Designing a minibinder against a HicB family protein

An isoleucine on the target's last strand offers a binder both a hydrophobic side chain and a backbone edge for hydrogen bonding. The target is a HicB family protein from Alphaproteobacteria, and a 69-residue minibinder starts with its first strand along that edge. All structures and outcomes here are computed, not measured.

Target: MDASYYSIIERGEDGHFWGWVPDLPGISADGETEKEVADRLLRSVRECLRNLIVTGEPVPRPRAPEELPARDGARELRRLLLIIS

Starting binder: NNNEEEDNVPQTIIVLADEGDEIVEFTLTRRLLRPFERLRRRIVRRARRRGRSAFDDLVALLRRLERQQ

The predicted pose of the binder on its target:
């Protein structure tokens, strides 16, 4: 399986980090570091995709960074490209 | 010179995983994302034709791109 999705890492108010995947609703993660969030997001994306494939559901098309929701400069720290190969 | 600082700013972290739970991270500047995506599509297509994982070839590509920036 080869798939990729852009994700957004946001800053929480009390030092936590949040991440979510615009093209996979319901996939999010929190963590004390950006790396922890990235790792959790990647694992969640893998499981989500595996479940979609097993059930025969369509896999959402990954959007390019230009197509993603507008940046919220007050919250968004960075964008990650999560690749499952 | 004031317009050159854009080149030193946001980087995209690429988090790559194989089926065996190996996770590797890379950092690319924004200008390398499009070249990377273009080359990735070729690598994945080739690997699929040969019945192989693209993981090692993607790691090699990403390491090469990181050295160039």
């Amino acid at each position: 399986m080869d798939a990729s999705y852009y994700s957004i890492i946001e800053r929480g108010e009390d030092g936590h980090f949040w991440g979510w995947v615009p093209d996979l609703p319901g996939i999010s993660a929190d963590g004390e570091t950006e790396k922890e969030v990235a790792d959790r997001l990647l694992r969640s994306v893998r499981e989500c995709l595996r479940n979609l494939i097993v059930t025969g559901e369509p896999v959402p098309r990954p959007r390019a960074p230009e197509e993603l929701p507008a940046r919220d400069g007050a919250r968004e720290l960075r964008r990650l490209l999560l690749i499952i190969s | 010179n004031n317009n050159e600082e854009e080149d030193n700013v946001p980087q995209t972290i690429i988090v790559l995983a194989d089926e065996g739970d190996e996770i590797v991270e890379f950092t690319l500047t924004r200008r390398l994302l499009r070249p990377f995506e273009r080359l990735r599509r070729r690598i994945v297509r080739r690997a699929r034709r040969r019945g192989r994982s693209a993981f090692d070839d993607l790691v090699a590509l990403l390491r090469r791109l990181e050295r160039q920036q």

Substitutions are always in the binder. Each variant is built on, and compared with, the incumbent, the best design so far.

1. Problem: Binder Val15 pairs with the backbone of target Leu81 and Ile83, Asp18 hydrogen-bonds to target Arg46, and Arg40 engages target Asp2, Ser4 and Ile83. What does V15D+D18E+R40F do? Solution: Predicted binding is much weaker, with no reliable pose. Burying a charge and losing a salt bridge are plausible causes.

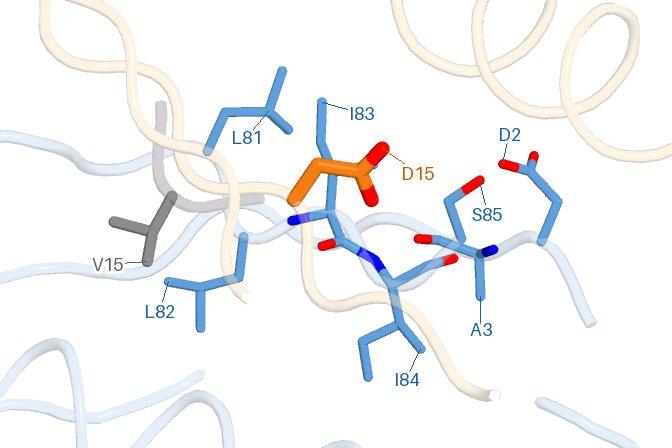
V15D on the earlier pose near target Leu81, Leu82 and Ile83, with the old side chain gray, the new orange and target residues blue. Dashes in these pictures mark polar contacts in a single prediction; only those that persist from model to model count as bonds in the text.

2. Problem: Binder Arg34 has no steady partner, while Phe55 hydrogen-bonds through its backbone to target Ser85, which binder Leu58 grazes. How does R34E+F55I+L58V fare? Solution: It scores below the incumbent and cannot be placed confidently. These sparse contacts do not explain why.

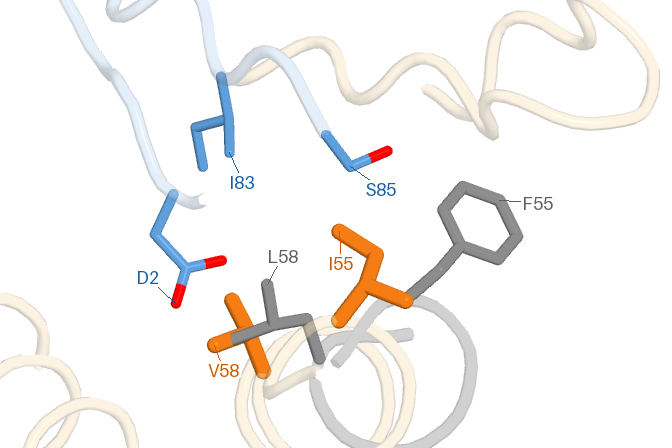
F55I+L58V near target Asp2, Ile83 and Ser85.

3. Problem: Binder loop residues Glu19 and Ser53 brush target Ser85, and Glu19 also grazes target Met1. What follows from E19W+S53Q? Solution: The pair is expected to reduce affinity. The pose is uncertain and the cause unclear.

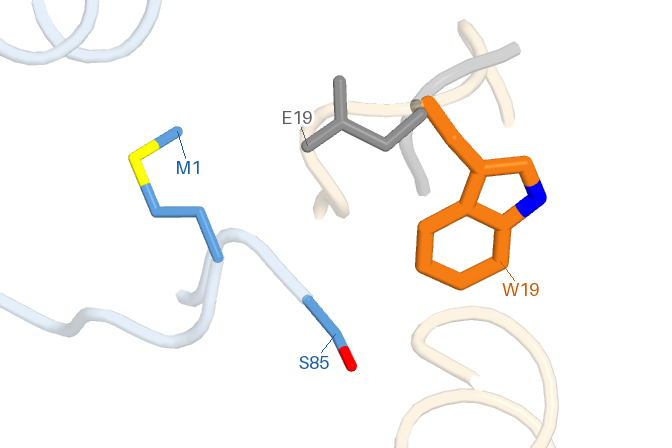
E19W on the earlier pose near target Met1 and Ser85.

4. Problem: Binder Ile13 lies against target Arg78 and Leu80, while Glu25 and Arg40 form salt bridges with target Lys35 and Asp2, respectively. What about I13L+E25D+R40N? Solution: Predicted binding is weaker, without a dependable pose. The shorter side chains at 25 and 40 may miss their partners.

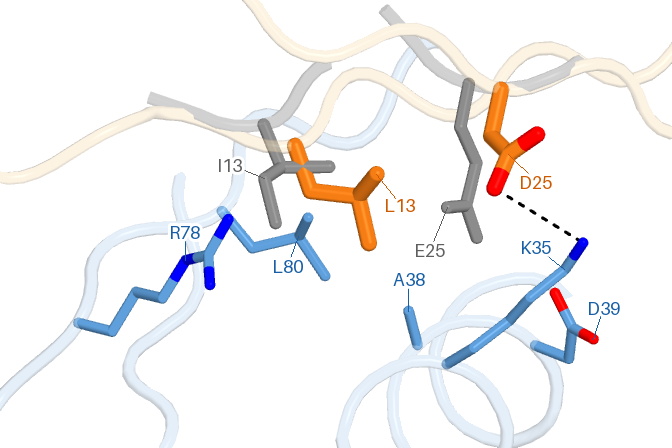
I13L+E25D near target Lys35, Arg78 and Leu80.

5. Problem: Binder Val15 and Leu16 rest on target Leu82 and Ile83, respectively, and Leu33 skims target Tyr6. How does V15F+L16V+L33V compare? Solution: It is expected to enhance affinity and becomes the incumbent. Phe15 keeps the backbone pairing and reaches target Lys35, Ala38, Leu80 and Leu82, probably filling a pocket between helix and strand. Both new valines retain the earlier contacts, and binder Arg34 gains a salt bridge to target Glu66.

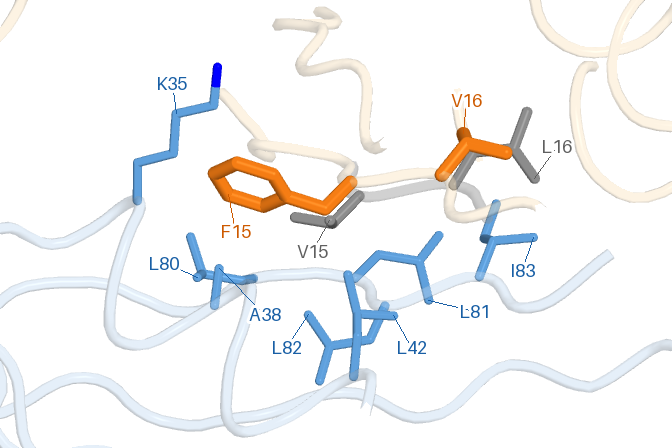
V15F+L16V near target Lys35, Ala38, Leu80 and Ile83.

6. Problem: Binder Phe15 occupies that pocket, while Glu5, in the first helix, makes no lasting contact. What does E5K+F15Q do? Solution: It scores far below the incumbent, with no trustworthy pose. A polar amide probably suits this largely hydrophobic site poorly.

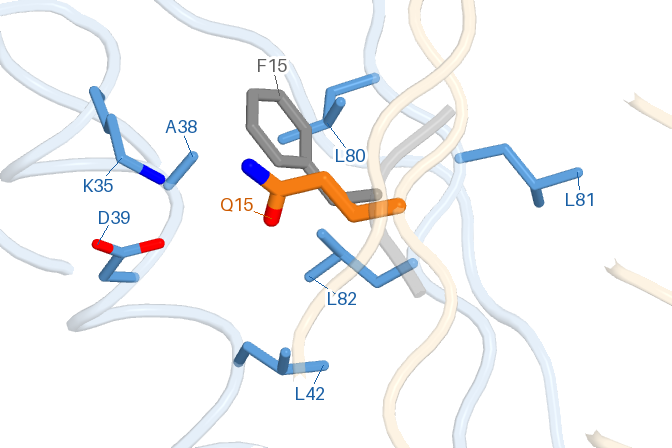
F15Q near target Ala38, Leu80 and Leu82.

7. Problem: Binder Ile14 touches target Leu81 and Ile83, while its neighbor Phe15 holds the pocket. What happens with I14F+F15V? Solution: Predicted binding is much stronger, and this variant is carried forward. The strand slides by one residue: Phe14 takes over the pocket and backbone pairing, and Val15 meets target Ile83. Binder Gln11 and Thr12 gain hydrogen bonds to target Arg79 and Leu81, respectively. Moving the ring probably favors this more extensively paired register.

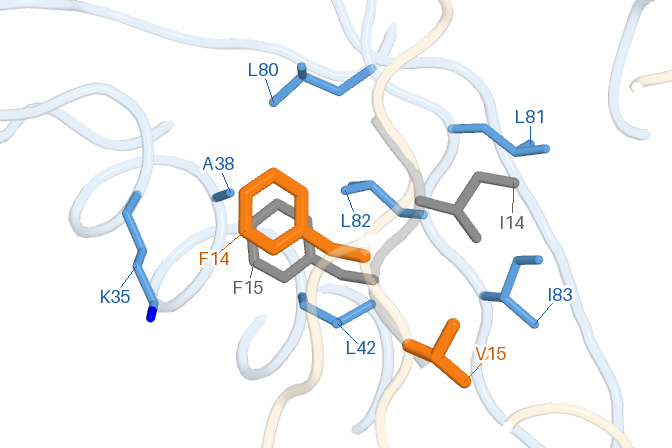
I14F+F15V near target Ala38, Leu80 and Ile83, with the old binder overlaid on the new pose.

8. Problem: Binder Phe14 fills the pocket, Val16 contacts target Leu42, Arg46 and Ile84, and Asp18 holds target Met1 and Arg50. How does F14I+V16I+D18G fare? Solution: It is predicted to diminish binding greatly. The strand slips back, with Ile14 and Ile16 both against target Ile83, and Gly18 makes little contact. Losing both ring and salt bridge may release the register.

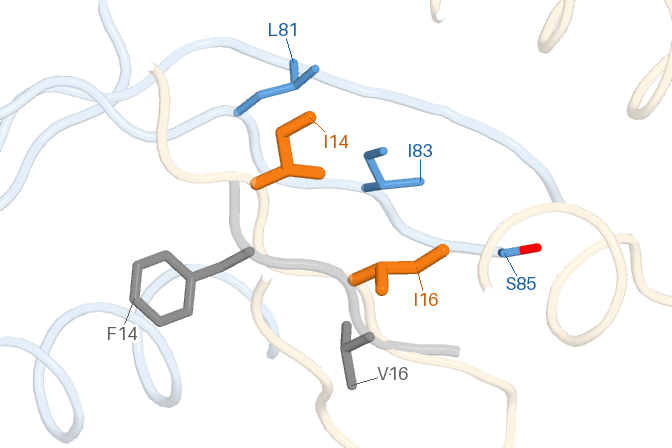
F14I+V16I near target Leu81, Ile83 and Ser85, with the old binder overlaid.

9. Problem: Binder Ile13 now sits against target Leu81 and Ile83, and Phe55 only grazes target Ser85. What about I13F+F55T? Solution: Predicted binding is far weaker, and the pose is unresolved. A ring at 13 may crowd the paired strands, though F55T could also contribute.

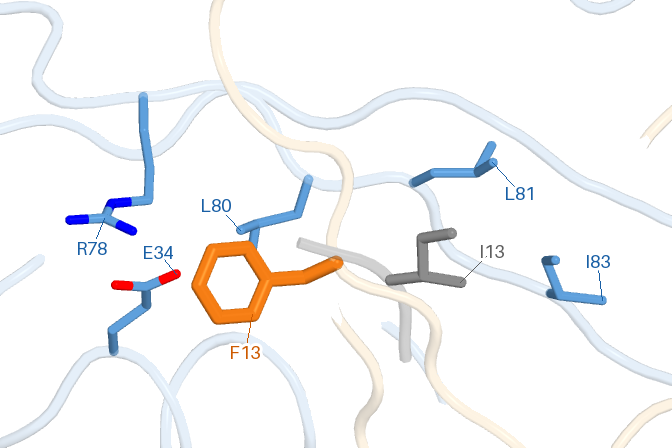
I13F on the earlier pose near target Leu80, Leu81 and Ile83.

10. Problem: Binder Asp18 and Asp21 form salt bridges with target Arg50 and Arg43, respectively, while Phe55 brushes target Ser85. What does D18S+D21H+F55N do? Solution: It is expected to reduce affinity sharply. The binder shifts, losing both bridges and the hydrogen bonds of its Gln11 and Thr12. The acidic loop probably helps anchor it to the arginine-rich target helix.

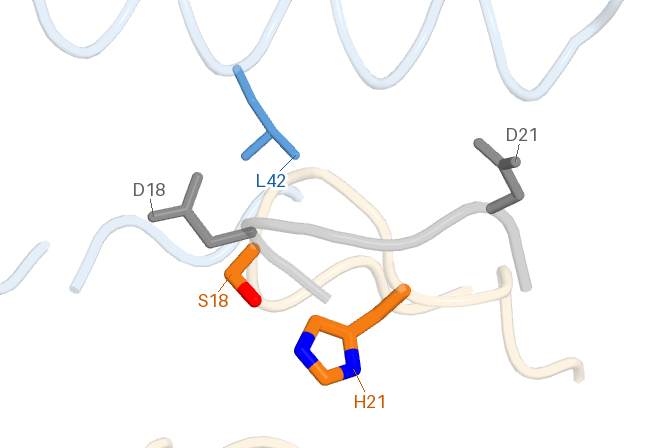
D18S+D21H near target Leu42, with the old binder overlaid.

11. Problem: Binder Ile13 touches target Leu81 and Ile83, the Ala17 backbone bonds to target Arg46, and Phe55 skims target Ser85. How does I13T+A17L+F55V compare? Solution: It scores far below the incumbent. Thr13 now pairs with target Leu81, Leu17 covers target Leu42 and Arg46, and Val55 meets target Asp2 and Ser85. This suggests a return to the starting register despite binder Phe14.

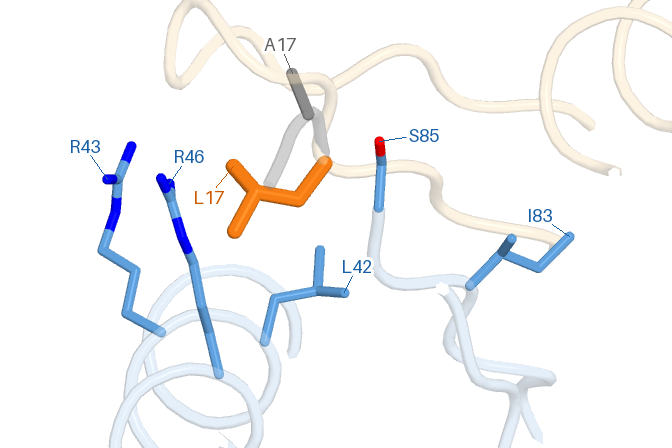
A17L near target Leu42, Arg46 and Ile83.

12. Problem: Binder Glu25, on the second strand, grazes target Lys35, while Arg40, on the second helix, bonds to target Asp2, Ala3 and Ser4. What follows from E25H+R40L? Solution: Predicted binding is much weaker. His25 rests on target Lys35, but Leu40 scarcely reaches target Ser4. The lost polar network probably outweighs new links from binder Glu37 and Arg48 to target Tyr6 and Asp2.

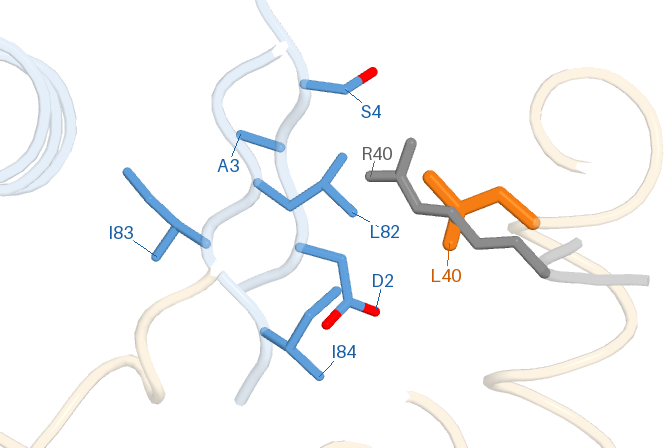
R40L near target Asp2, Ala3 and Ser4.

13. Problem: Binder Asp18 holds target Met1 and Arg50, Phe36 leans on target Ile83, and Ala54 brushes target Ser85. What about D18E+F36W+A54Y? Solution: It is predicted to diminish binding greatly, leaving no reliable pose. All three side chains grow, so crowding is possible.

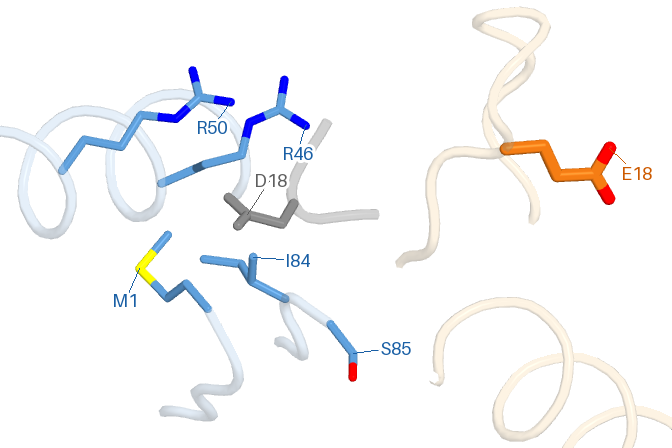
D18E on the earlier pose near target Met1, Arg46 and Arg50.

14. Problem: Binder Ile23 lies against target Asp39, Leu42 and Arg43, and Val44 touches target Asp2. How does I23Y+V44K fare? Solution: It scores below the incumbent. Lys44 adds a salt bridge to target Asp2, but Tyr23 keeps only target Asp39, and binder Asp21 loses its backbone bond to target Arg43. Poorer loop fit may outweigh the added charge pair.

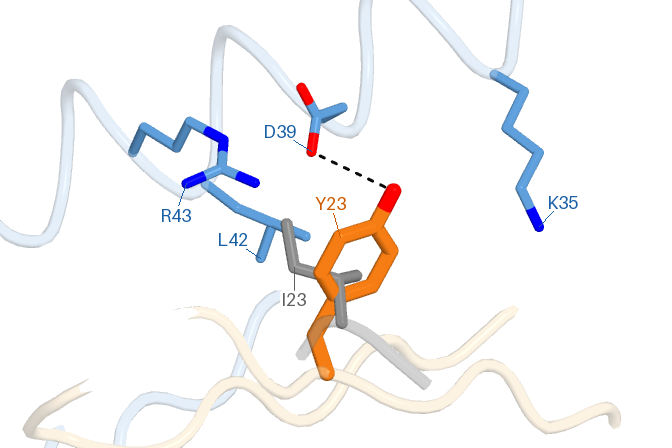
I23Y near target Asp39, Leu42 and Arg43.

15. Problem: Binder Asp21 pairs with target Arg43, while Ala54 and Phe55, in the third helix, skim target Ser85. What does D21E+A54Q+F55H do? Solution: It is expected to reduce affinity greatly. In a shifted pose, Gln54 engages target Asp2, Ala3 and Ser4, and His55 meets target Ile83 and Ser85. Glu21 has no steady partner and binder Thr12 loses its backbone pairing, suggesting that the new contacts displace more useful ones.

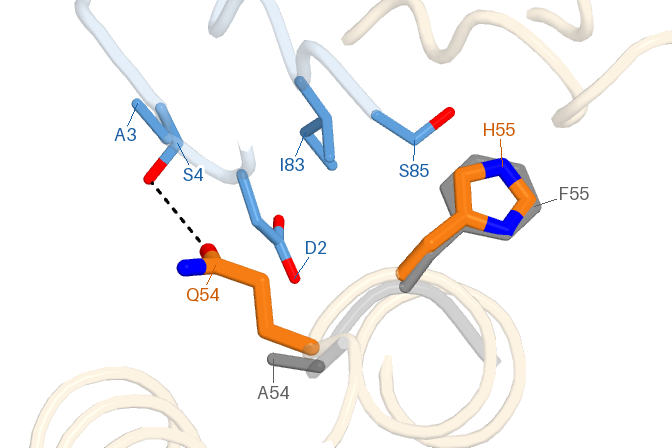
A54Q+F55H near target Asp2, Ser4 and Ser85, with the old binder overlaid.

16. Problem: Binder Thr12 contacts target Leu80 and Leu81, Ala17 bonds to target Arg46, and Val44 touches target Asp2. What happens with T12I+A17I+V44H? Solution: Predicted binding is far weaker. His44 stays on target Asp2, but Ile12 moves to target Arg79 and Ile17 takes the place of binder Val16. As with Leu17, a larger hydrophobic residue here may pull the strand out of register.

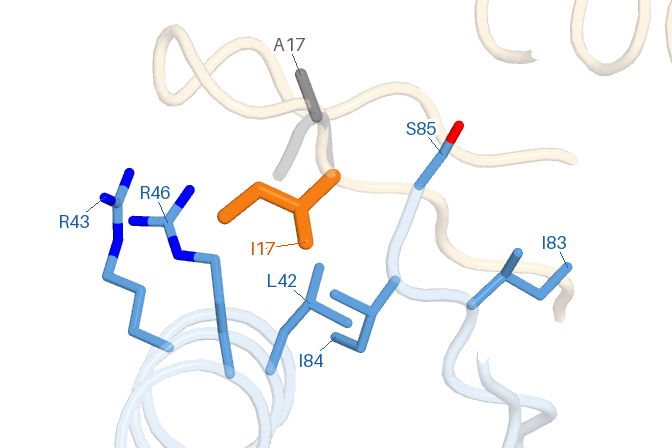
A17I near target Leu42, Arg46 and Ile84.

The best design is variant 7, which differs from the start by I14F+L16V+L33V. Its interface is modelled confidently, and its predicted binding is much stronger than the starting binder's.

Final binder: NNNEEEDNVPQTIFVVADEGDEIVEFTLTRRLVRPFERLRRRIVRRARRRGRSAFDDLVALLRRLERQQ

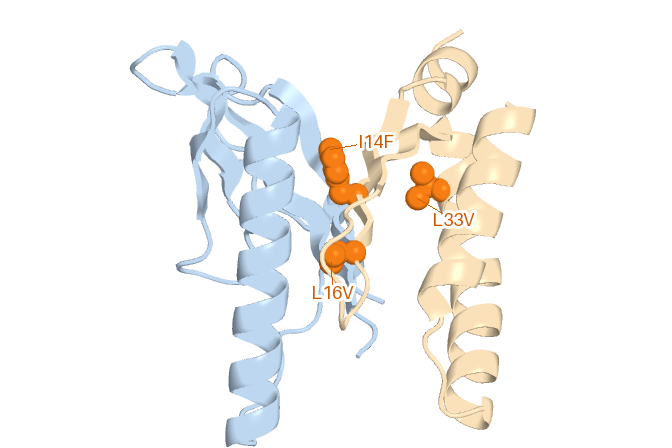
The final complex, with the target pale blue, the binder pale orange and side chains that differ from the start as orange spheres.

The predictions favor a binder strand, Gln11 to Val16, hydrogen-bonded along target Arg79 to Ser85. It carries an aromatic ring at 14, against target Lys35, Ala38 and Leu80, and branched aliphatic side chains at 13, 15 and 16. Around it, they favor binder aspartates at 18 and 21 for target Arg50 and Arg43, Ile23 against target Leu42, Phe36 on target Ile83, and arginines at 34 and 40 for target Glu66 and Asp2.

They disfavor polar residues in the pocket, larger hydrophobic residues at binder position 17, rings at 13 or 23, and replacement of binder Arg40 or the loop aspartates, even by glutamate in the latter case. Every variant combines substitutions, so these individual preferences remain inferences.